User: A strand tyrosine, touched by two of my nanobody's loops, marks this site on bacterial 2-isopropylmalate synthase.

Target: MTHRFTTTVELNGKTATGLRVPAEVIEAIGVGKKPPVRVTIGGHTYRSTVAVYSGDYMLPLSAINREAARVSAGDVVEVELEHDTAPRTVDVPDVLANALDARPGARAAFDALSYSKQLQRVLSVESAKQDETRQRRIQAIVDELSA

Starting nanobody: QVQLVESGGGLVQAGGSLRLSCAVSGRTLDVLAYGWFRQAPGKEREFVAGIDLIHDFTYVADSAKGRFTISRDNAKNSVYLQMDSLKPEDTALYYCAARTEEPKGDYPEPKSYDYWGQGTQVTVSS

Co-folded model of the target and the binder:
Amino acid sequence: MTHRFTTTVELNGKTATGLRVPAEVIEAIGVGKKPPVRVTIGGHTYRSTVAVYSGDYMLPLSAINREAARVSAGDVVEVELEHDTAPRTVDVPDVLANALDARPGARAAFDALSYSKQLQRVLSVESAKQDETRQRRIQAIVDELSA
Amino acid sequence: QVQLVESGGGLVQAGGSLRLSCAVSGRTLDVLAYGWFRQAPGKEREFVAGIDLIHDFTYVADSAKGRFTISRDNAKNSVYLQMDSLKPEDTALYYCAARTEEPKGDYPEPKSYDYWGQGTQVTVSS
């Protein structure tokens, strides 16, 4: 079931953006206040989870997804939401997966982390703009999980 | 497993600025979000600003919107609160907090954070 609504890409602080989700859309999805969703904007689809802030329903829109959707803060956008019933798994980039596989026990320790903690580590690697920074973050993750 | 140490508090005149710092150590990659809270004498601890690392999202309380900015420097393992246009009612003990588990309740609630610093005092004179 695809749910459509129009909203403005909201800037919160200097760089963070989000999408305000109408309460009636949350009710129509019908799986609680924090549904896991697939979000489509401008032909780009990403996975997220609705967050609750002081009774407001928000979907984060990261810089990576903003660039992929070709949208900016202040833009009025049409959003398509679908309830995401697929198991929540993290797509581990090859460079991190290879490093985890190279150290005994590190991949098993990574797999034992909760979804959110796996995702945090992946996002830390993916947000690096320089190769040196990315490799340093990968090594720190592997060292932490091998200790 | 996560330690937080605030600094940067002090005495400032109304209209002035301060930048609070929170040095973070330990298993920092377990952290899902950071927050700044404050508590004035005789009042409840209240949310000031937060940064959600998983959702790449920041939130600032209505009382501080337009005046305070939360930010993070991953290289220094530090979280900052830039406070501009300070008012005497901003006088409080300011706490840095971290969340390592998904919260059951609303994001701004203190009970959603499991690690806390000892606080840094901000005093705004009129």

Numbering is sequential along each chain. How should I read the trials?

Model: All structures and outcomes are model predictions, untested by experiment. Each replacement is made in the template, the best nanobody so far.

User: Thr100 in CDR3 grazes target Lys117. Is the interaction likely to be reinforced by Thr100 to Lys?

Model: No, likely undermined. Contact stays marginal, and although binder Arg27 gains a salt bridge to target Glu144, the two lysines may repel.

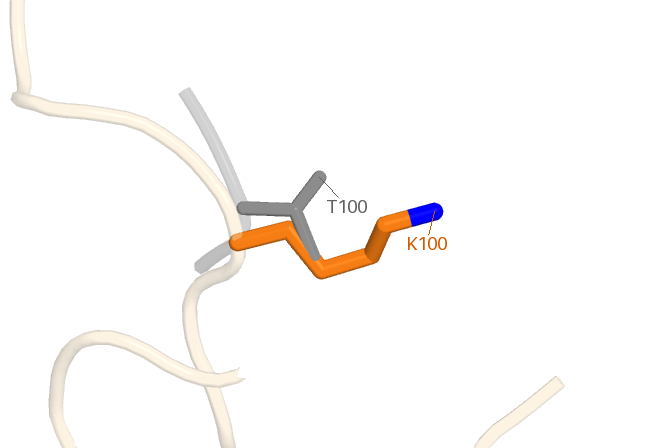
Thr100 to Lys, old side chain gray and new orange; target residues, blue elsewhere, are too distant to appear. The close-ups each come from a single predicted structure, whose polar contacts are dashed; a bond that most other predictions lack is treated as absent in the text.

User: Tyr59 in CDR2 rests against target Tyr53, and Glu102 in CDR3 hydrogen-bonds to target Ser116. Predict the consequence of Tyr59 to Trp with Glu102 to Tyr.

Model: Probably weaker engagement. The tryptophan still meets Tyr53, but the Ser116 bond disappears, as does binder Pro103's backbone bond to target Lys34. Those losses may be responsible.

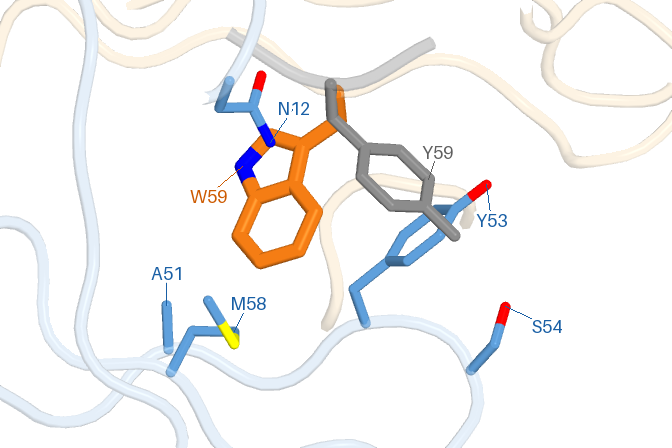
Tyr59 to Trp, with target Tyr53 and Met58.

User: In CDR1, Leu29 contacts target Arg121 and Ile141, while Val31 skims target Gln120. Give me a call on Leu29 to Phe with Val31 to Ile: keep, cut, or indifferent?

Model: Keep; predicted binding improves, and both enter the template. Phe29 additionally reaches target Ser124, Ala140 and Glu144, and new backbone hydrogen bonds link Phe29 to Glu144 and Ile31 to Gln120. The ring plausibly covers these helices more fully, though either replacement could contribute.

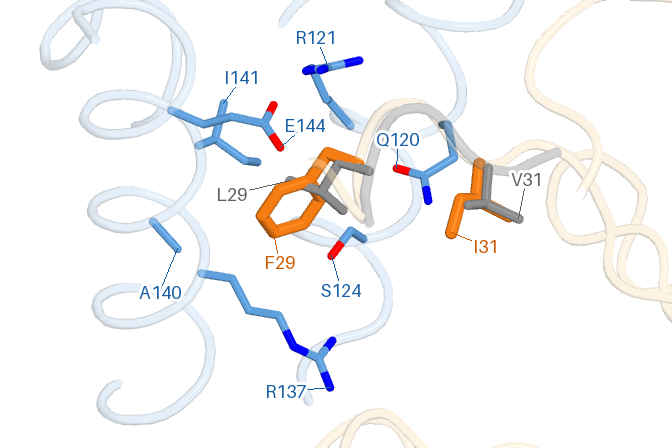
Leu29 to Phe and Val31 to Ile, with target Gln120, Arg121 and Ile141.

User: Leu32 in CDR1 lies against target Ser116 and Lys117, and Pro108 in CDR3 against target Tyr53. Does Leu32 to Asp with Pro108 to Tyr outperform the template?

Model: No, it is predicted to underperform badly. No reliable binding arrangement emerges, so contacts cannot explain why.

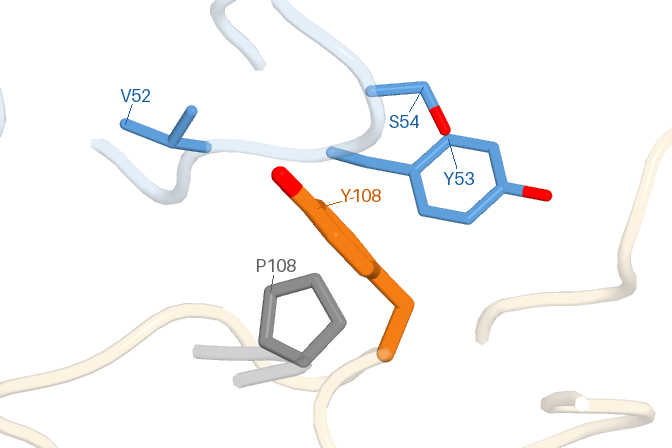
Pro108 to Tyr, with target Val52, Tyr53 and Ser54.

User: Ile54 in CDR2 touches target Leu119. Is Ile54 to His likely to make the binder stickier?

Model: No, likely less sticky. Histidine bonds to target Ser116's backbone and meets Gln120, but binder Ile31 loses its Gln120 bond and binder Leu32 its contact with target Lys117. The polar ring may unsettle neighboring CDR1.

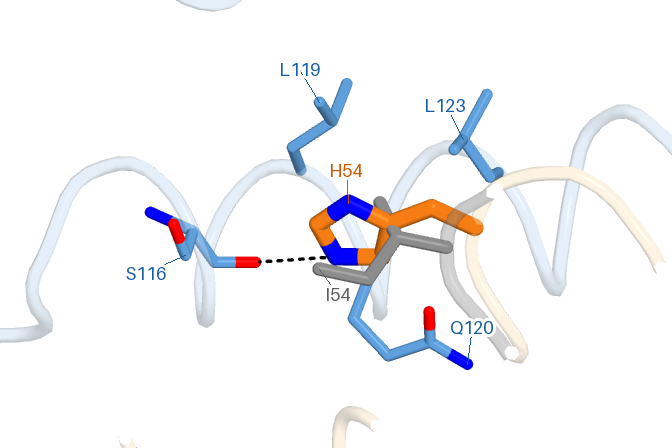
Ile54 to His, with target Ser116, Leu119 and Gln120.

User: Tyr107 in CDR3 contacts target Lys34, Ala51 and Tyr53, and pairs backbones with Val52. Would Tyr107 to Asn be expected to raise or lower binding?

Model: It is predicted to raise it, so it joins the template. Asparagine keeps the pairing and adds hydrogen bonds to Lys34 and Val52's backbone. A compact amide seems to suit this strand edge.

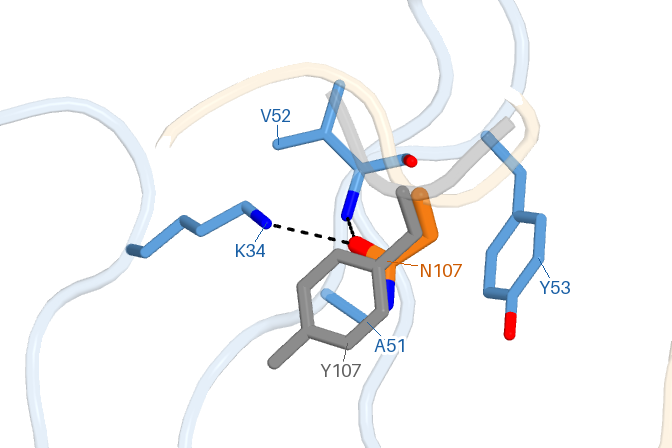
Tyr107 to Asn, with target Lys34, Val52 and Tyr53.

User: Glu102 hydrogen-bonds to target Ser116. Is the interaction likely to be reinforced by Glu102 to Asp?

Model: No, likely left as is. The shorter carboxylate makes the same bond, so either length apparently serves. The template retains Glu102.

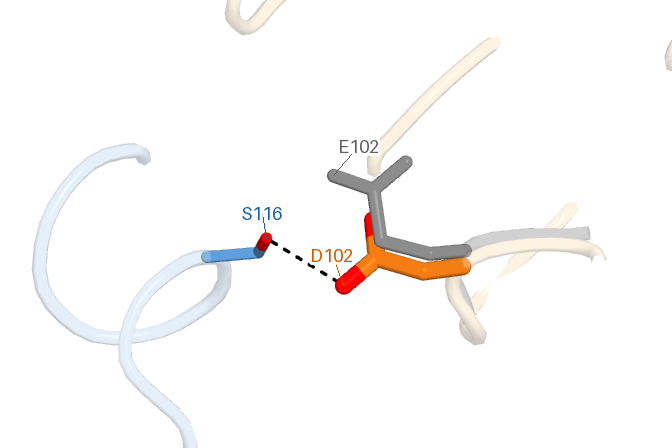
Glu102 to Asp, with target Ser116.

User: In CDR2, His55 touches target Pro60, and Phe57 nestles among target Asn12, Thr17, Tyr53, Met58 and Pro60. Predict the consequence of His55 to Gly with Phe57 to Leu.

Model: Probably much weaker engagement. The nanobody cannot be placed with confidence; removing both rings may strip away too much packing.

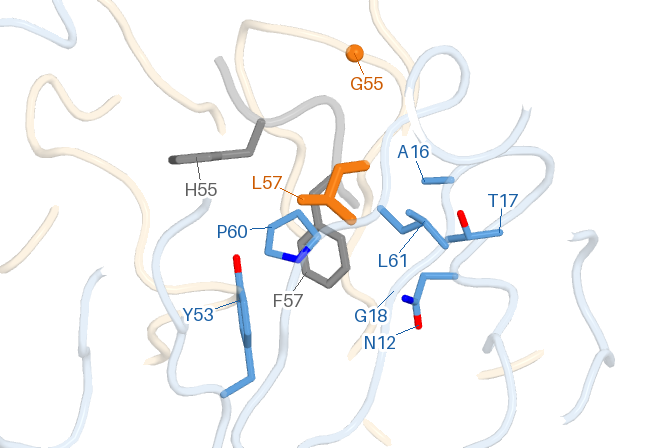
His55 to Gly and Phe57 to Leu, overlaid on the earlier design's pose, with target Tyr53 and Pro60.

User: Arg27 in CDR1 forms a salt bridge with target Glu144, near target Arg121. Asp106 in CDR3 touches target Val52 and bonds to target Ser54's backbone. Keep, cut, or indifferent on Arg27 to Trp with Asp106 to Val?

Model: Cut; predicted binding worsens. Tryptophan lies against target Ala140 and Glu144, while valine makes little contact. Losing the salt bridge and hydrogen bond probably outweighs new backbone bonds elsewhere.

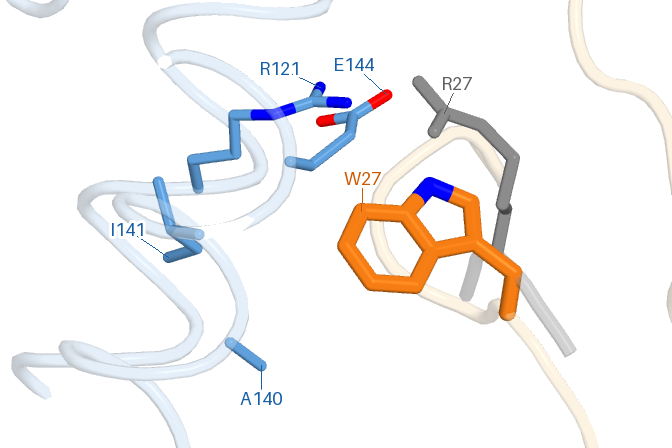
Arg27 to Trp, with target Arg121, Ala140 and Glu144.

User: His55 sits against target Pro60, and Lys104 in CDR3 brushes target Lys34. Does His55 to Phe with Lys104 to Leu outperform the template?

Model: No, it is expected to fall far short. Both replacements trade polar groups for greasy ones, but without a dependable modelled complex the cause is unclear.

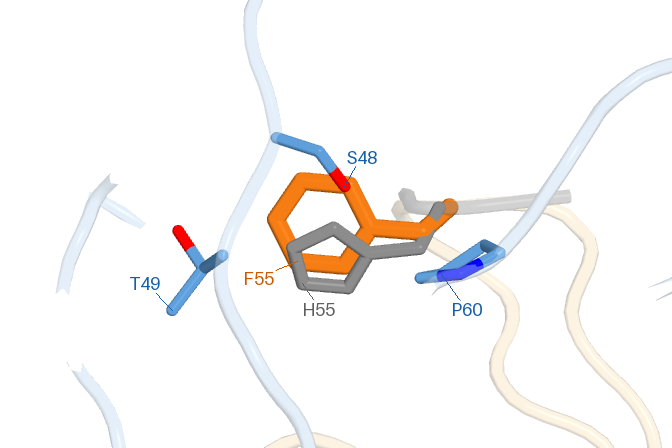
His55 to Phe, with target Ser48, Thr49 and Pro60.

User: Thr58 in CDR2 touches target Ala16 and bonds to target Asn12's backbone; Pro108 touches target Tyr53. Is Thr58 to Ala with Pro108 to Thr likely to make the binder stickier?

Model: Yes, likely stickier, and both enter the template. Ala58 gives up the Asn12 bond, but Thr108 keeps the Tyr53 contact and bonds to target Ser54's backbone. Binder Asp106 gains a bond to target Gly55, and binder Asn107 trades one with target Val52 for one with Tyr53. This CDR3 network may explain the gain, though the trial isolates neither replacement.

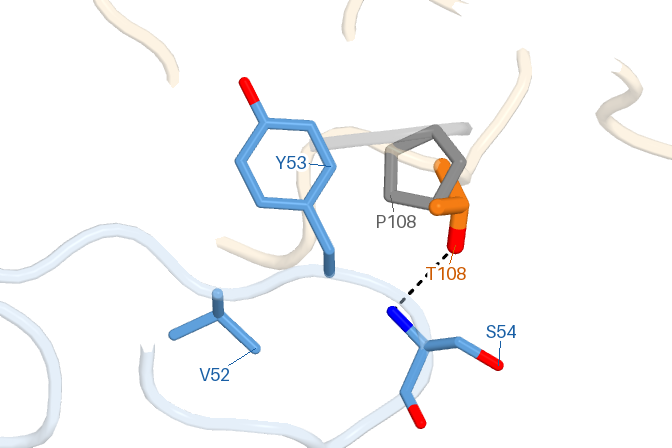
Pro108 to Thr, with target Val52, Tyr53 and Ser54.

User: His55 meets target Pro60, while Asp114 in CDR3 has no lasting contact. Would His55 to Gln with Asp114 to Asn be expected to raise or lower binding?

Model: Neither; predicted binding is about the same, and the template stands. Glutamine still touches Pro60 and bonds to target Thr49's backbone, perhaps offsetting bonds lost elsewhere to target Glu144 and Lys34.

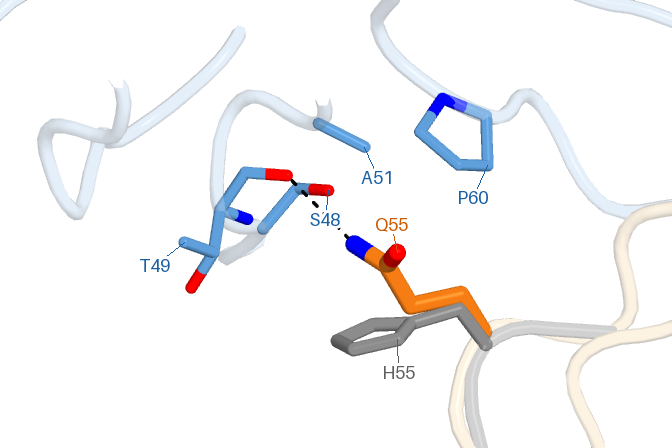
His55 to Gln, with target Thr49 and Pro60.

User: Binder Asp56 in CDR2 touches target Ser62, and Asp106 bonds to the backbone of target Ser54 and Gly55. Is the interaction likely to be reinforced by Asp56 to Asn with Asp106 to Val?

Model: No, likely undermined. Asparagine only grazes target Ala16. Valine lies against target Val52, Tyr53 and Ser54, but its side chain cannot hydrogen-bond, a plausible cost.

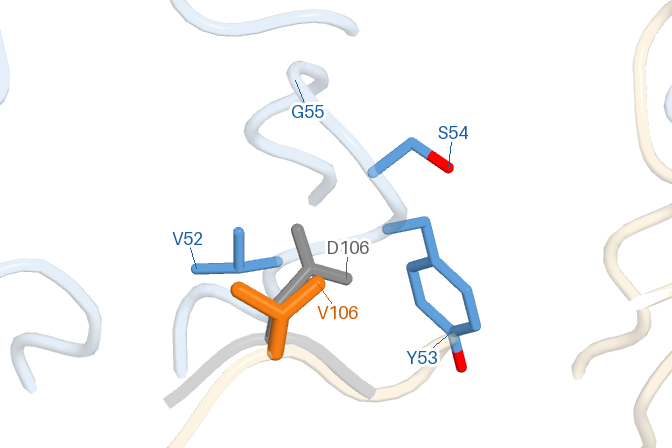
Asp106 to Val, with target Val52 through Gly55.

User: Phe57 contacts target Thr17, Gly18, Tyr53, Met58 and Pro60. Predict the consequence of Phe57 to Val.

Model: Probably weaker engagement. Of those contacts only Pro60 remains, suggesting valine is too small to span the patch.

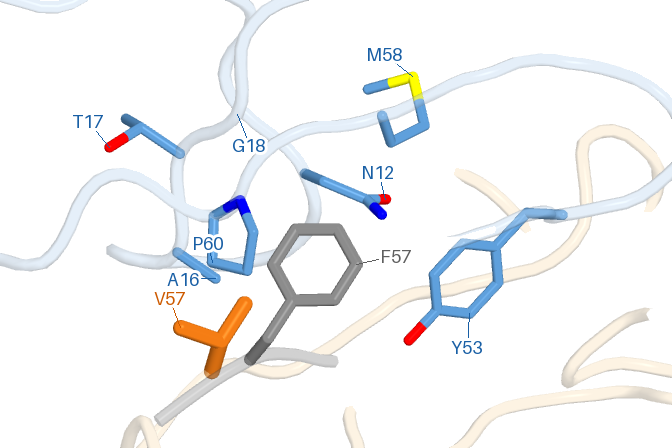
Phe57 to Val, with target Tyr53, Met58 and Pro60.

User: With Phe57 on that patch and Asp106 bonded to target Ser54 and Gly55, what is your call on Phe57 to Trp with Asp106 to Gln?

Model: Cut; predicted binding worsens. Tryptophan reaches target Asn12 and Ala16 but leaves Pro60, while glutamine keeps only the Gly55 bond. Either may be too large for its place.

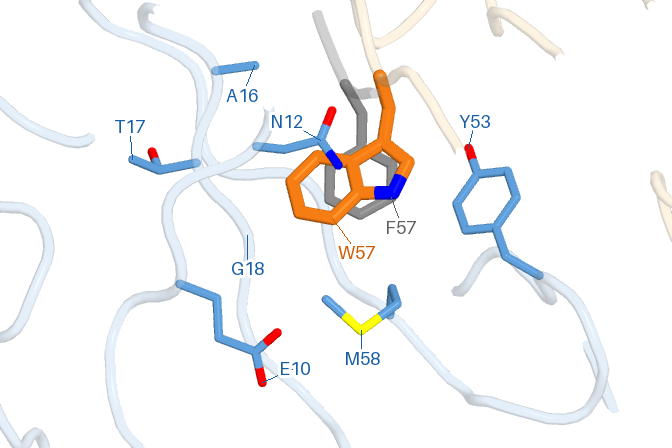
Phe57 to Trp, with target Asn12, Ala16 and Tyr53.

User: Which design is best overall, and what does this target want?

Model: The template carrying Phe29, Ile31, Ala58, Asn107 and Thr108 is predicted to bind far better than the start, with a confidently modelled interface.

Final sequence: QVQLVESGGGLVQAGGSLRLSCAVSGRTFDILAYGWFRQAPGKEREFVAGIDLIHDFAYVADSAKGRFTISRDNAKNSVYLQMDSLKPEDTALYYCAARTEEPKGDNTEPKSYDYWGQGTQVTVSS

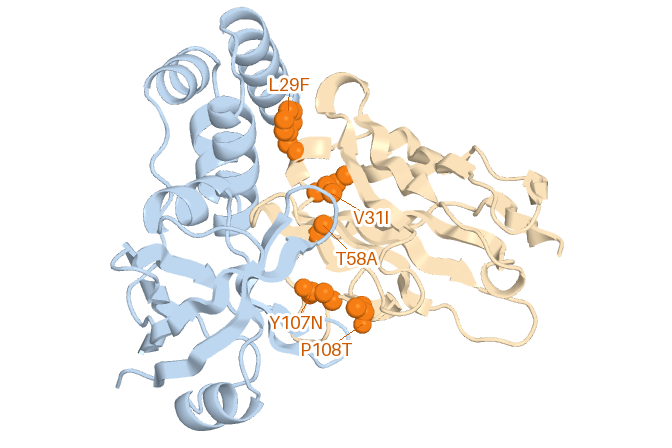
The final complex, target pale blue and binder pale orange, with changed side chains as orange spheres.

The predictions favor two aromatic anchors: binder Phe29 on the target helices around Arg121 and Ile141, and binder Phe57 among target Tyr53, Met58 and Pro60. They favor compact polar side chains at binder positions 106 to 108, hydrogen-bonding along target Val52 to Gly55. Binder Asp30 and Glu101 supply salt bridges to target Arg121 and Lys117 respectively, and either acid works at binder position 102.

In the binder, they disfavor lysine at 100, histidine at 54 and valine at 57. Replacing Asp106 also looks risky, though that evidence comes only from paired replacements. The steepest predicted losses come from Asp32 with Tyr108, Gly55 with Leu57, and Phe55 with Leu104.